Side-chain replacements in a minibinder for an N-acetyltransferase

The target is an N-acetyltransferase from Micrococcales, or possibly one domain of it.

Target sequence: MPRTSIQPIETERLRLEPLAVEHAPAMGAVLSDSRLYEFTGGTAPTRAQLESRYAAQAAGRSDDGSEWWLNWIVVDRSTGDPTGFVQATVRHDDGALVADIAWVISTRYQGHGIASEATRAMVDWLTGHKVARFTAHIHPDHQASSAVARKQGLHPTDTHVDGERRWES

Starting binder sequence: MKTLEELMKDPEFRKRVYKFMRAYRHLVRQSGKRVKGPLTMEEANQFFTPEEFEELREKFGLSEEELLKLLKEAIEEAEKF

Every structure and binding outcome here comes from prediction, and none has been measured.

1. Problem: Does R25Q push the binder's predicted affinity up or down? Solution: Neither, it seems. In the binder's second helix, R25 forms salt bridges with target D162 and E164 and hydrogen-bonds to the backbone of V161. Glutamine only grazes D162, so those interactions look dispensable in this setting. The starting binder remains the parent sequence, the best so far and the basis for the next design.

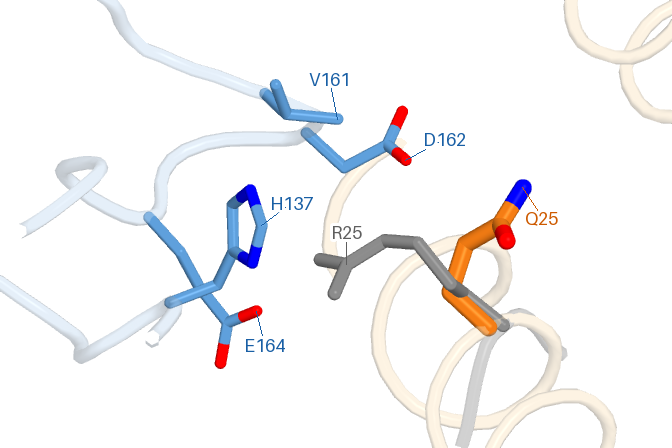
R25Q, with the old side chain in gray, the new one in orange, and target H137, V161, D162 and E164 in blue. Each close-up shows one of several predicted models, with close polar atoms joined by dashes; the discussion ignores those that don't recur across predictions.

2. Problem: Does Q30L cost any binding? Solution: No, predicted binding holds. This second-helix position hydrogen-bonds to target Q57 through its backbone, which leucine can do just as well. Leucine adds a hydrophobic contact with target F85, but without a clear benefit, so Q30 stays.

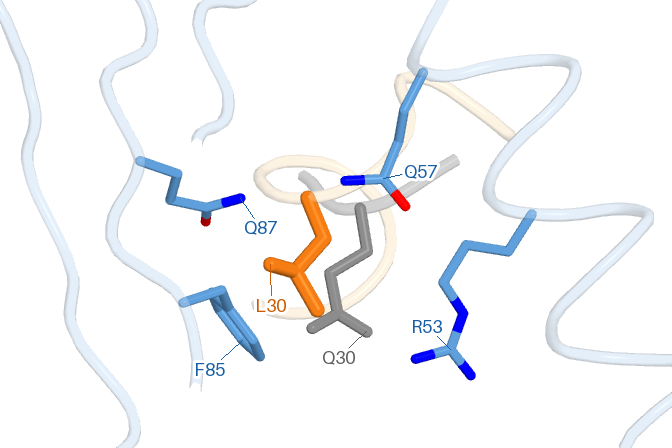
Q30L beside target R53, Q57, F85 and Q87.

3. Problem: What does R22Y do to affinity? Solution: It reduces predicted affinity. From the second helix, R22 hydrogen-bonds to the backbones of target F39 and D162 and rests against D162 and E164. The tyrosine cannot be placed reliably, so its contacts are unknown. A rigid phenol may be a poor substitute for arginine's flexible reach.

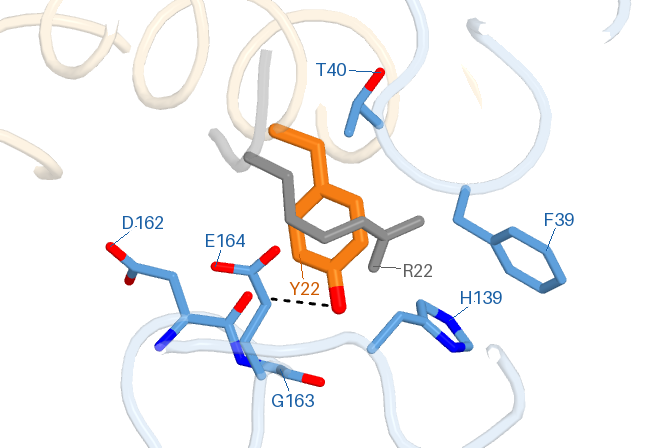
R22Y with target F39, T40, D162 and E164.

4. Problem: What is the verdict on R22Q? Solution: Detrimental to modelled binding. Glutamine preserves the contacts with target D162 and E164, but loses the hydrogen bond to the F39 backbone. The shorter, neutral side chain apparently cannot link these two target loops, and the parent sequence keeps R22.

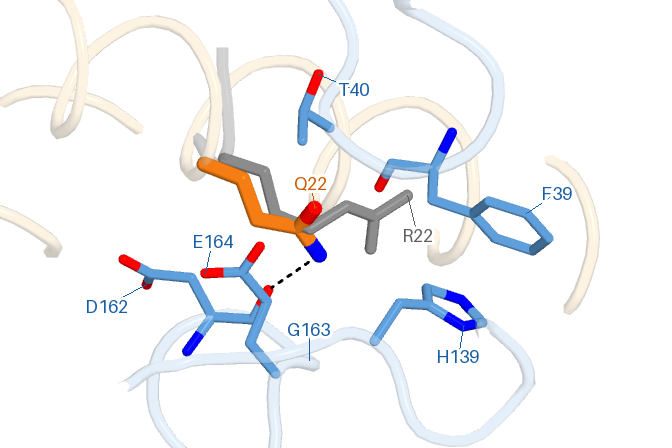
R22Q among target F39, H139, D162 and E164.

5. Problem: Which way does R22H move affinity? Solution: The prediction is about level. Histidine hydrogen-bonds to target D162 and touches T40, so it may still link the two loops. Nearby, binder R25 shifts from target V161 and E164 toward D162, while binder R29 pairs with target E164 and binder S31 meets target Q57. With no net gain, the replacement is not kept.

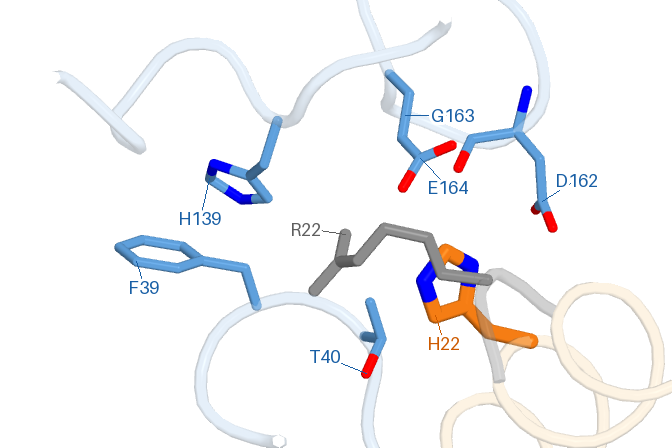
R22H alongside target F39, T40, D162 and E164.

6. Problem: Is any binding lost with R25W? Solution: No, computed binding is about the same. Tryptophan gives up arginine's salt bridges and its hold on target V161, making only slight contact with D162. As with glutamine, the parent sequence tolerates losing this charge but gains nothing, so R25 remains.

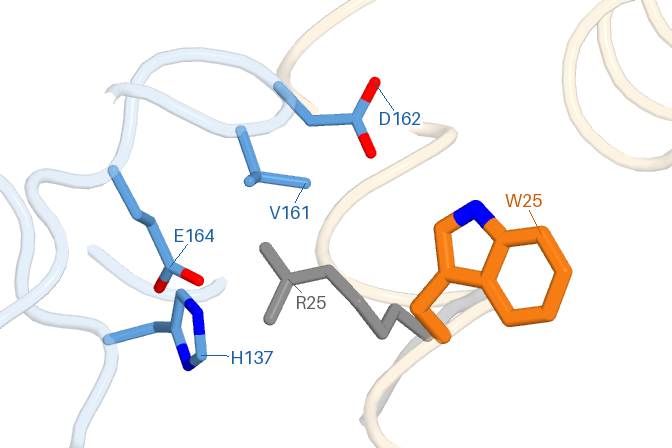
R25W near target V161, D162 and E164.

7. Problem: How does A23E affect affinity? Solution: It lowers the expected affinity. Binder A23, in the second helix, lies against target G41 and shares a backbone-to-backbone hydrogen bond with T40. No dependable placement emerges for glutamate. A plausible reading is that such a close approach leaves little room for a longer, charged side chain. Alanine stays.

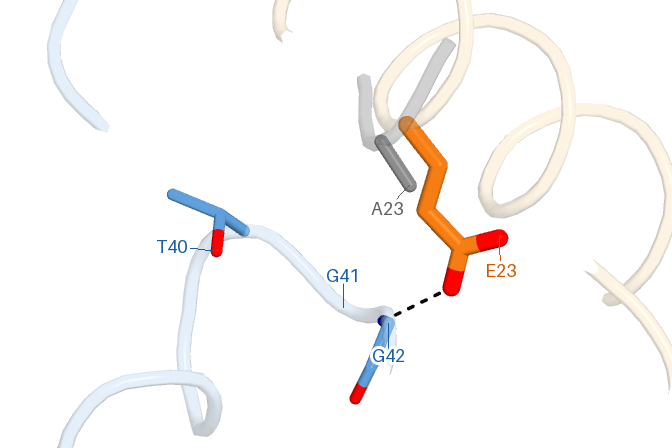
A23E next to target T40, G41 and G42.

8. Problem: How does S31T fare? Solution: It is predicted to be beneficial. Serine at this second-helix position touches target R53, and threonine keeps that contact while also reaching A56. Its extra methyl group probably fills a little space against the target helix. S31T joins the parent sequence.

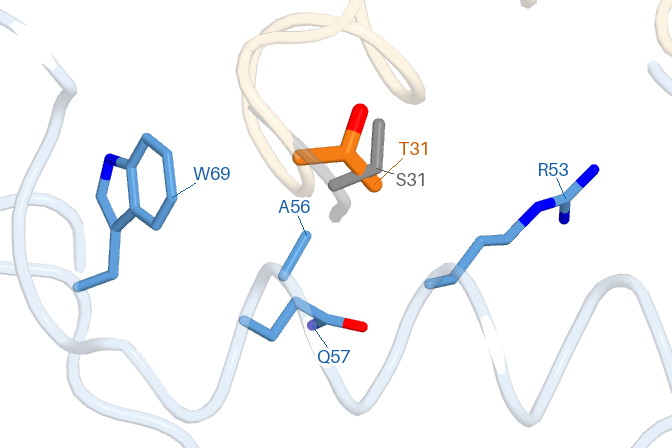
S31T with target R53, A56, Q57 and W69.

9. Problem: With T31 in place, does R22Q send affinity up or down? Solution: Down, in the prediction. Glutamine still lies against target D162, but loses arginine's hydrogen bonds to the F39 and D162 backbones and its contact with E164. Binder Q30 also parts from target Q57. Linking the loops again seems to matter, and R22 is retained.

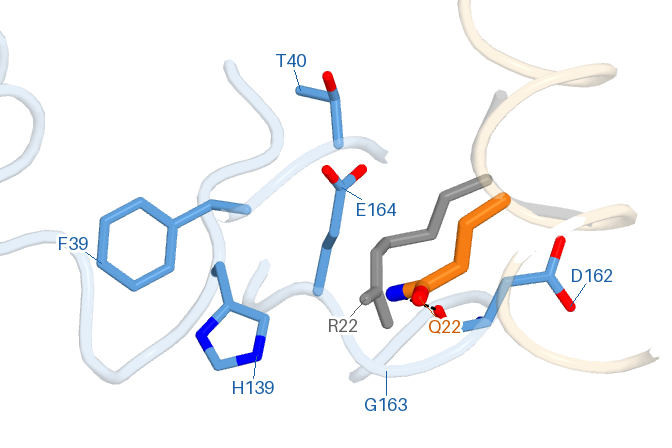
R22Q beside target F39, T40, D162 and E164.

10. Problem: Does Q46L carry a cost in binding? Solution: Yes, predicted binding weakens. In the binder's third helix, Q46 holds target T43 through backbone hydrogen bonds and also hydrogen-bonds to R53. Leucine retains the backbone bonds, but exchanges the R53 bond for contact with target Q49. That packing apparently cannot make up for the polar interaction, so Q46 stays.

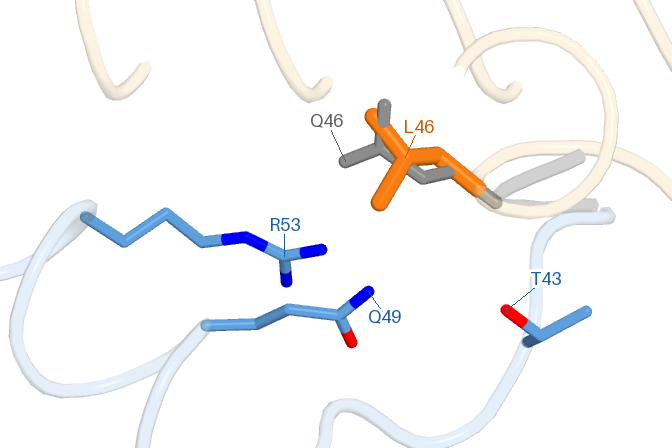
Q46L among target T43, Q49 and R53.

11. Problem: What happens to affinity with T49I? Solution: The modelled affinity hardly changes. T49, in a binder loop, only brushes target T43. The larger isoleucine sits more fully against it, and binder R29 gains contact with target T89. The added packing brings no clear advantage, and the parent sequence is unchanged.

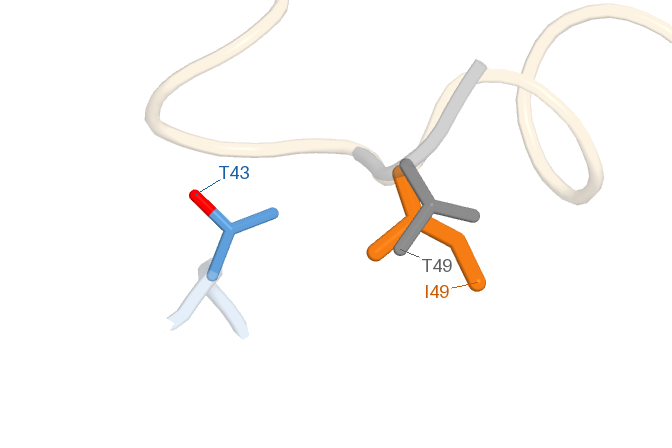
T49I next to target T43.

12. Problem: What is the call on M21R? Solution: Beneficial for predicted binding. Methionine in this second-helix position scarcely reaches target D162. Arginine lies against that aspartate and forms a salt bridge with it, so the gain likely comes from giving an acidic loop a long, positively charged partner. M21R is carried forward with S31T.

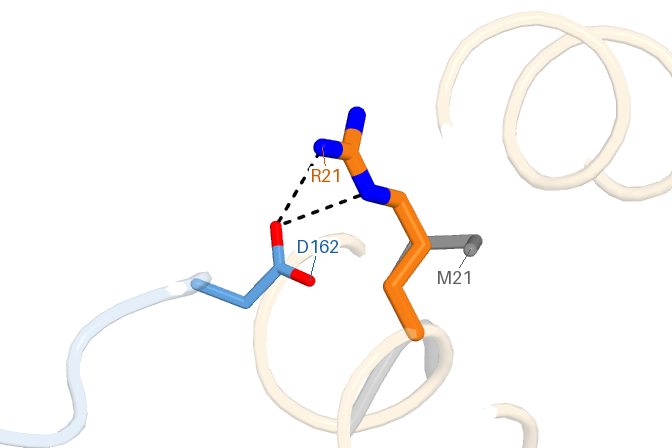
M21R beside target D162.

13. Problem: Does affinity rise or fall with H26R? Solution: It is predicted to rise. H26, in the second helix, has no consistent contact with the target. Arginine reaches target T40 and forms a salt bridge with E164. Connecting these loops seems to outweigh the loss of binder R25's contact with target V161 and binder Q30's hydrogen bond to target Q87. H26R enters the parent sequence.

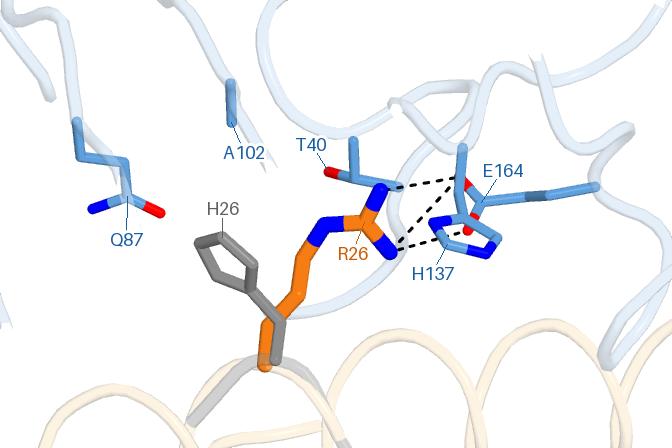
H26R with target T40, Q87, H137 and E164.

14. Problem: Does R29A sacrifice any binding? Solution: No, binding is expected to hold. R29, in the second helix, forms a salt bridge with target D100 but also sits near the positive charge of R91. Alanine merely skims target W69 and T89. Removing an attraction and a repulsion together may roughly cancel out. The parent sequence keeps R29.

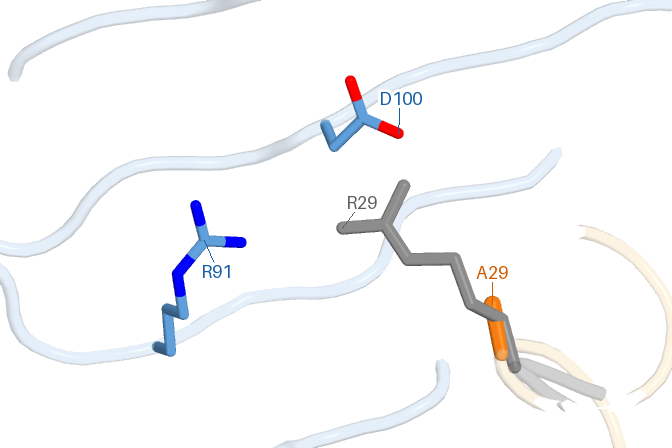
R29A near target R91 and D100.

15. Problem: What effect does K19H have on affinity? Solution: It reduces computed affinity. Both side chains touch target G41 from the second helix, but only lysine hydrogen-bonds to the E38 backbone. Binder A23 and Q46 also lose backbone-to-backbone bonds with target T40 and T43, and binder R22 loses packing against target D162. New contacts from binder Y18, R25 and R29 apparently do not compensate, so K19 stays.

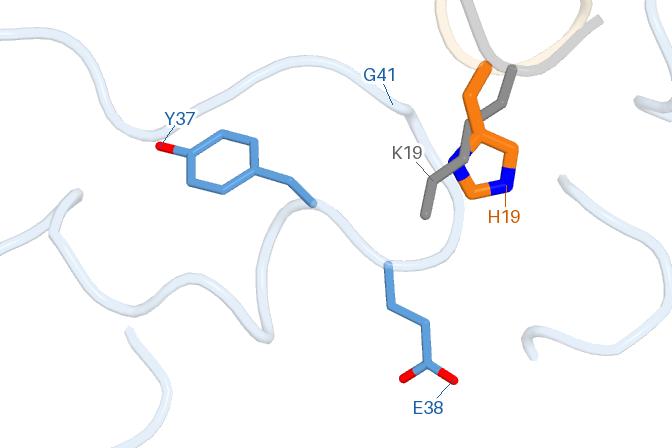
K19H alongside target Y37, E38 and G41.

16. Problem: What is the verdict on R25I? Solution: Detrimental, by prediction. Isoleucine gives up the salt bridges to target D162 and E164 and finds no lasting contact. Binder R22 and A23 also lose interactions, while R29 and Q30 gain hydrogen bonds. Since glutamine and tryptophan are tolerated in the starting binder, lost charge alone is a weak explanation. Isoleucine's branching near the helix backbone, or the changed parent sequence, may matter. R25 is retained.

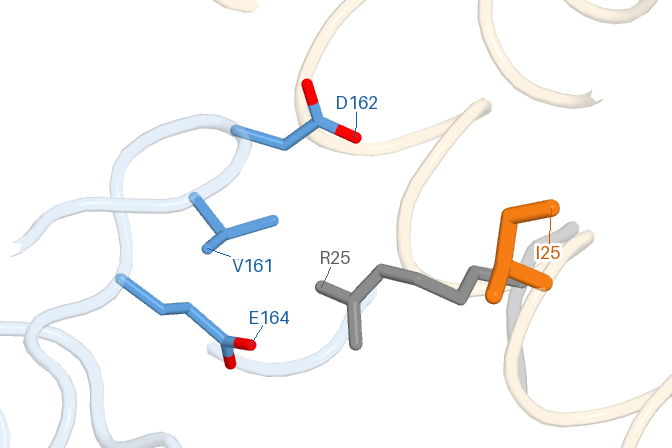
R25I with target V161, D162 and E164.

17. Problem: Does R26L push affinity up or down? Solution: Far down, according to the prediction. Leucine loses the contact with target T40 and the salt bridge to E164, and only grazes Q87. Binder R22 and T31 also lose packing against target D162 and A56, although binder R29 escapes the like charge of target R91. Position 26 appears to need length and positive charge, and it keeps its arginine.

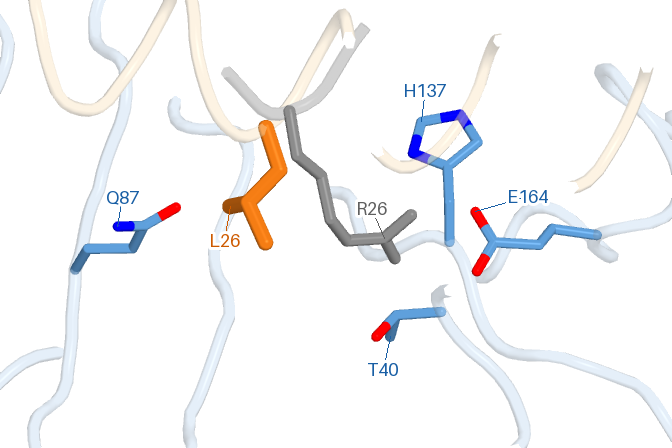
R26L among target T40, Q87, H137 and E164.

18. Problem: Does F48M cost anything in binding? Solution: No, predicted binding improves. Both side chains make only glancing contact with target T43 from a binder loop, so the local contacts do not explain the gain. The effect may be indirect: binder R29 and Q30 gain hydrogen bonds to target W69 and Q87, and binder T49 settles against target T43, though binder A23 loses its backbone bond to target T40. F48M is kept.

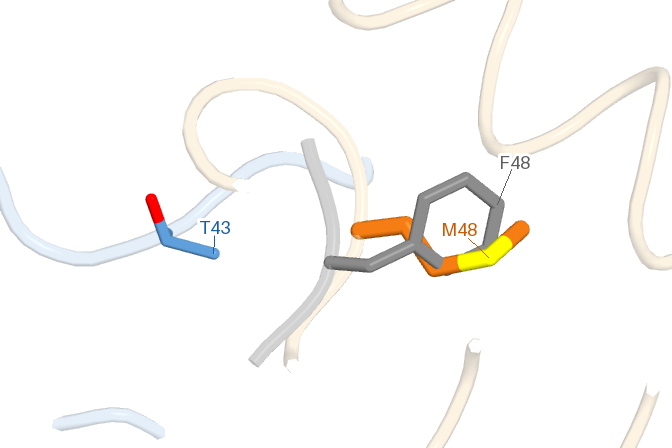
F48M next to target T43.

The best design is M21R+H26R+S31T+F48M. It is predicted to bind far better than the starting binder, and its interface is modelled with confidence.

Final sequence: MKTLEELMKDPEFRKRVYKFRRAYRRLVRQTGKRVKGPLTMEEANQFMTPEEFEELREKFGLSEEELLKLLKEAIEEAEKF

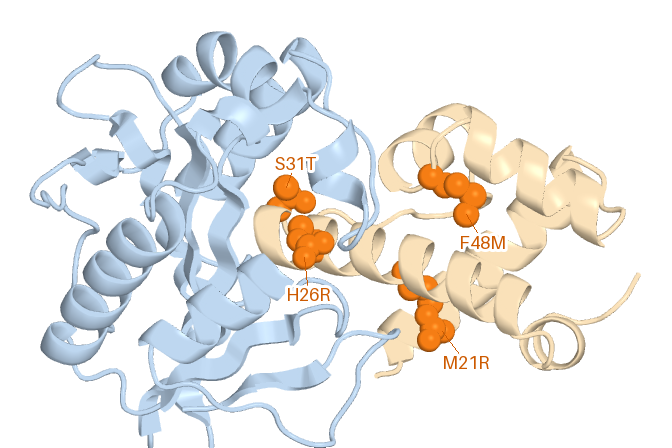
The whole final complex, with the target in pale blue, the binder in pale orange, and the side chains changed by M21R+H26R+S31T+F48M as orange spheres.

Against this target, the predictions favor a second helix that presents long, positively charged side chains to two target loops, one around T40 and the acidic one carrying D162 and E164. Binder R21 pairs with target D162, binder R22 links the backbones of both loops, and binder K19 reaches the backbone of target E38. Arginine is also preferred at binder position 26, although its salt bridge to target E164 is not evident in the final model, where it rests against T40.

Elsewhere, the predictions favor a small residue at binder position 23, close to target G41, and threonine at 31, against target R53 and A56. In the third helix, glutamine at 46 combines backbone bonds to target T43 with a hydrogen bond to R53. Methionine is favored over phenylalanine at binder position 48, for less certain reasons, while positions 29, 30 and 49 each tolerate the replacement tried.

The binder replacements to avoid, by these predictions, are leucine at 26 above all, along with tyrosine or glutamine at 22, histidine at 19, glutamate at 23, isoleucine at 25 and leucine at 46.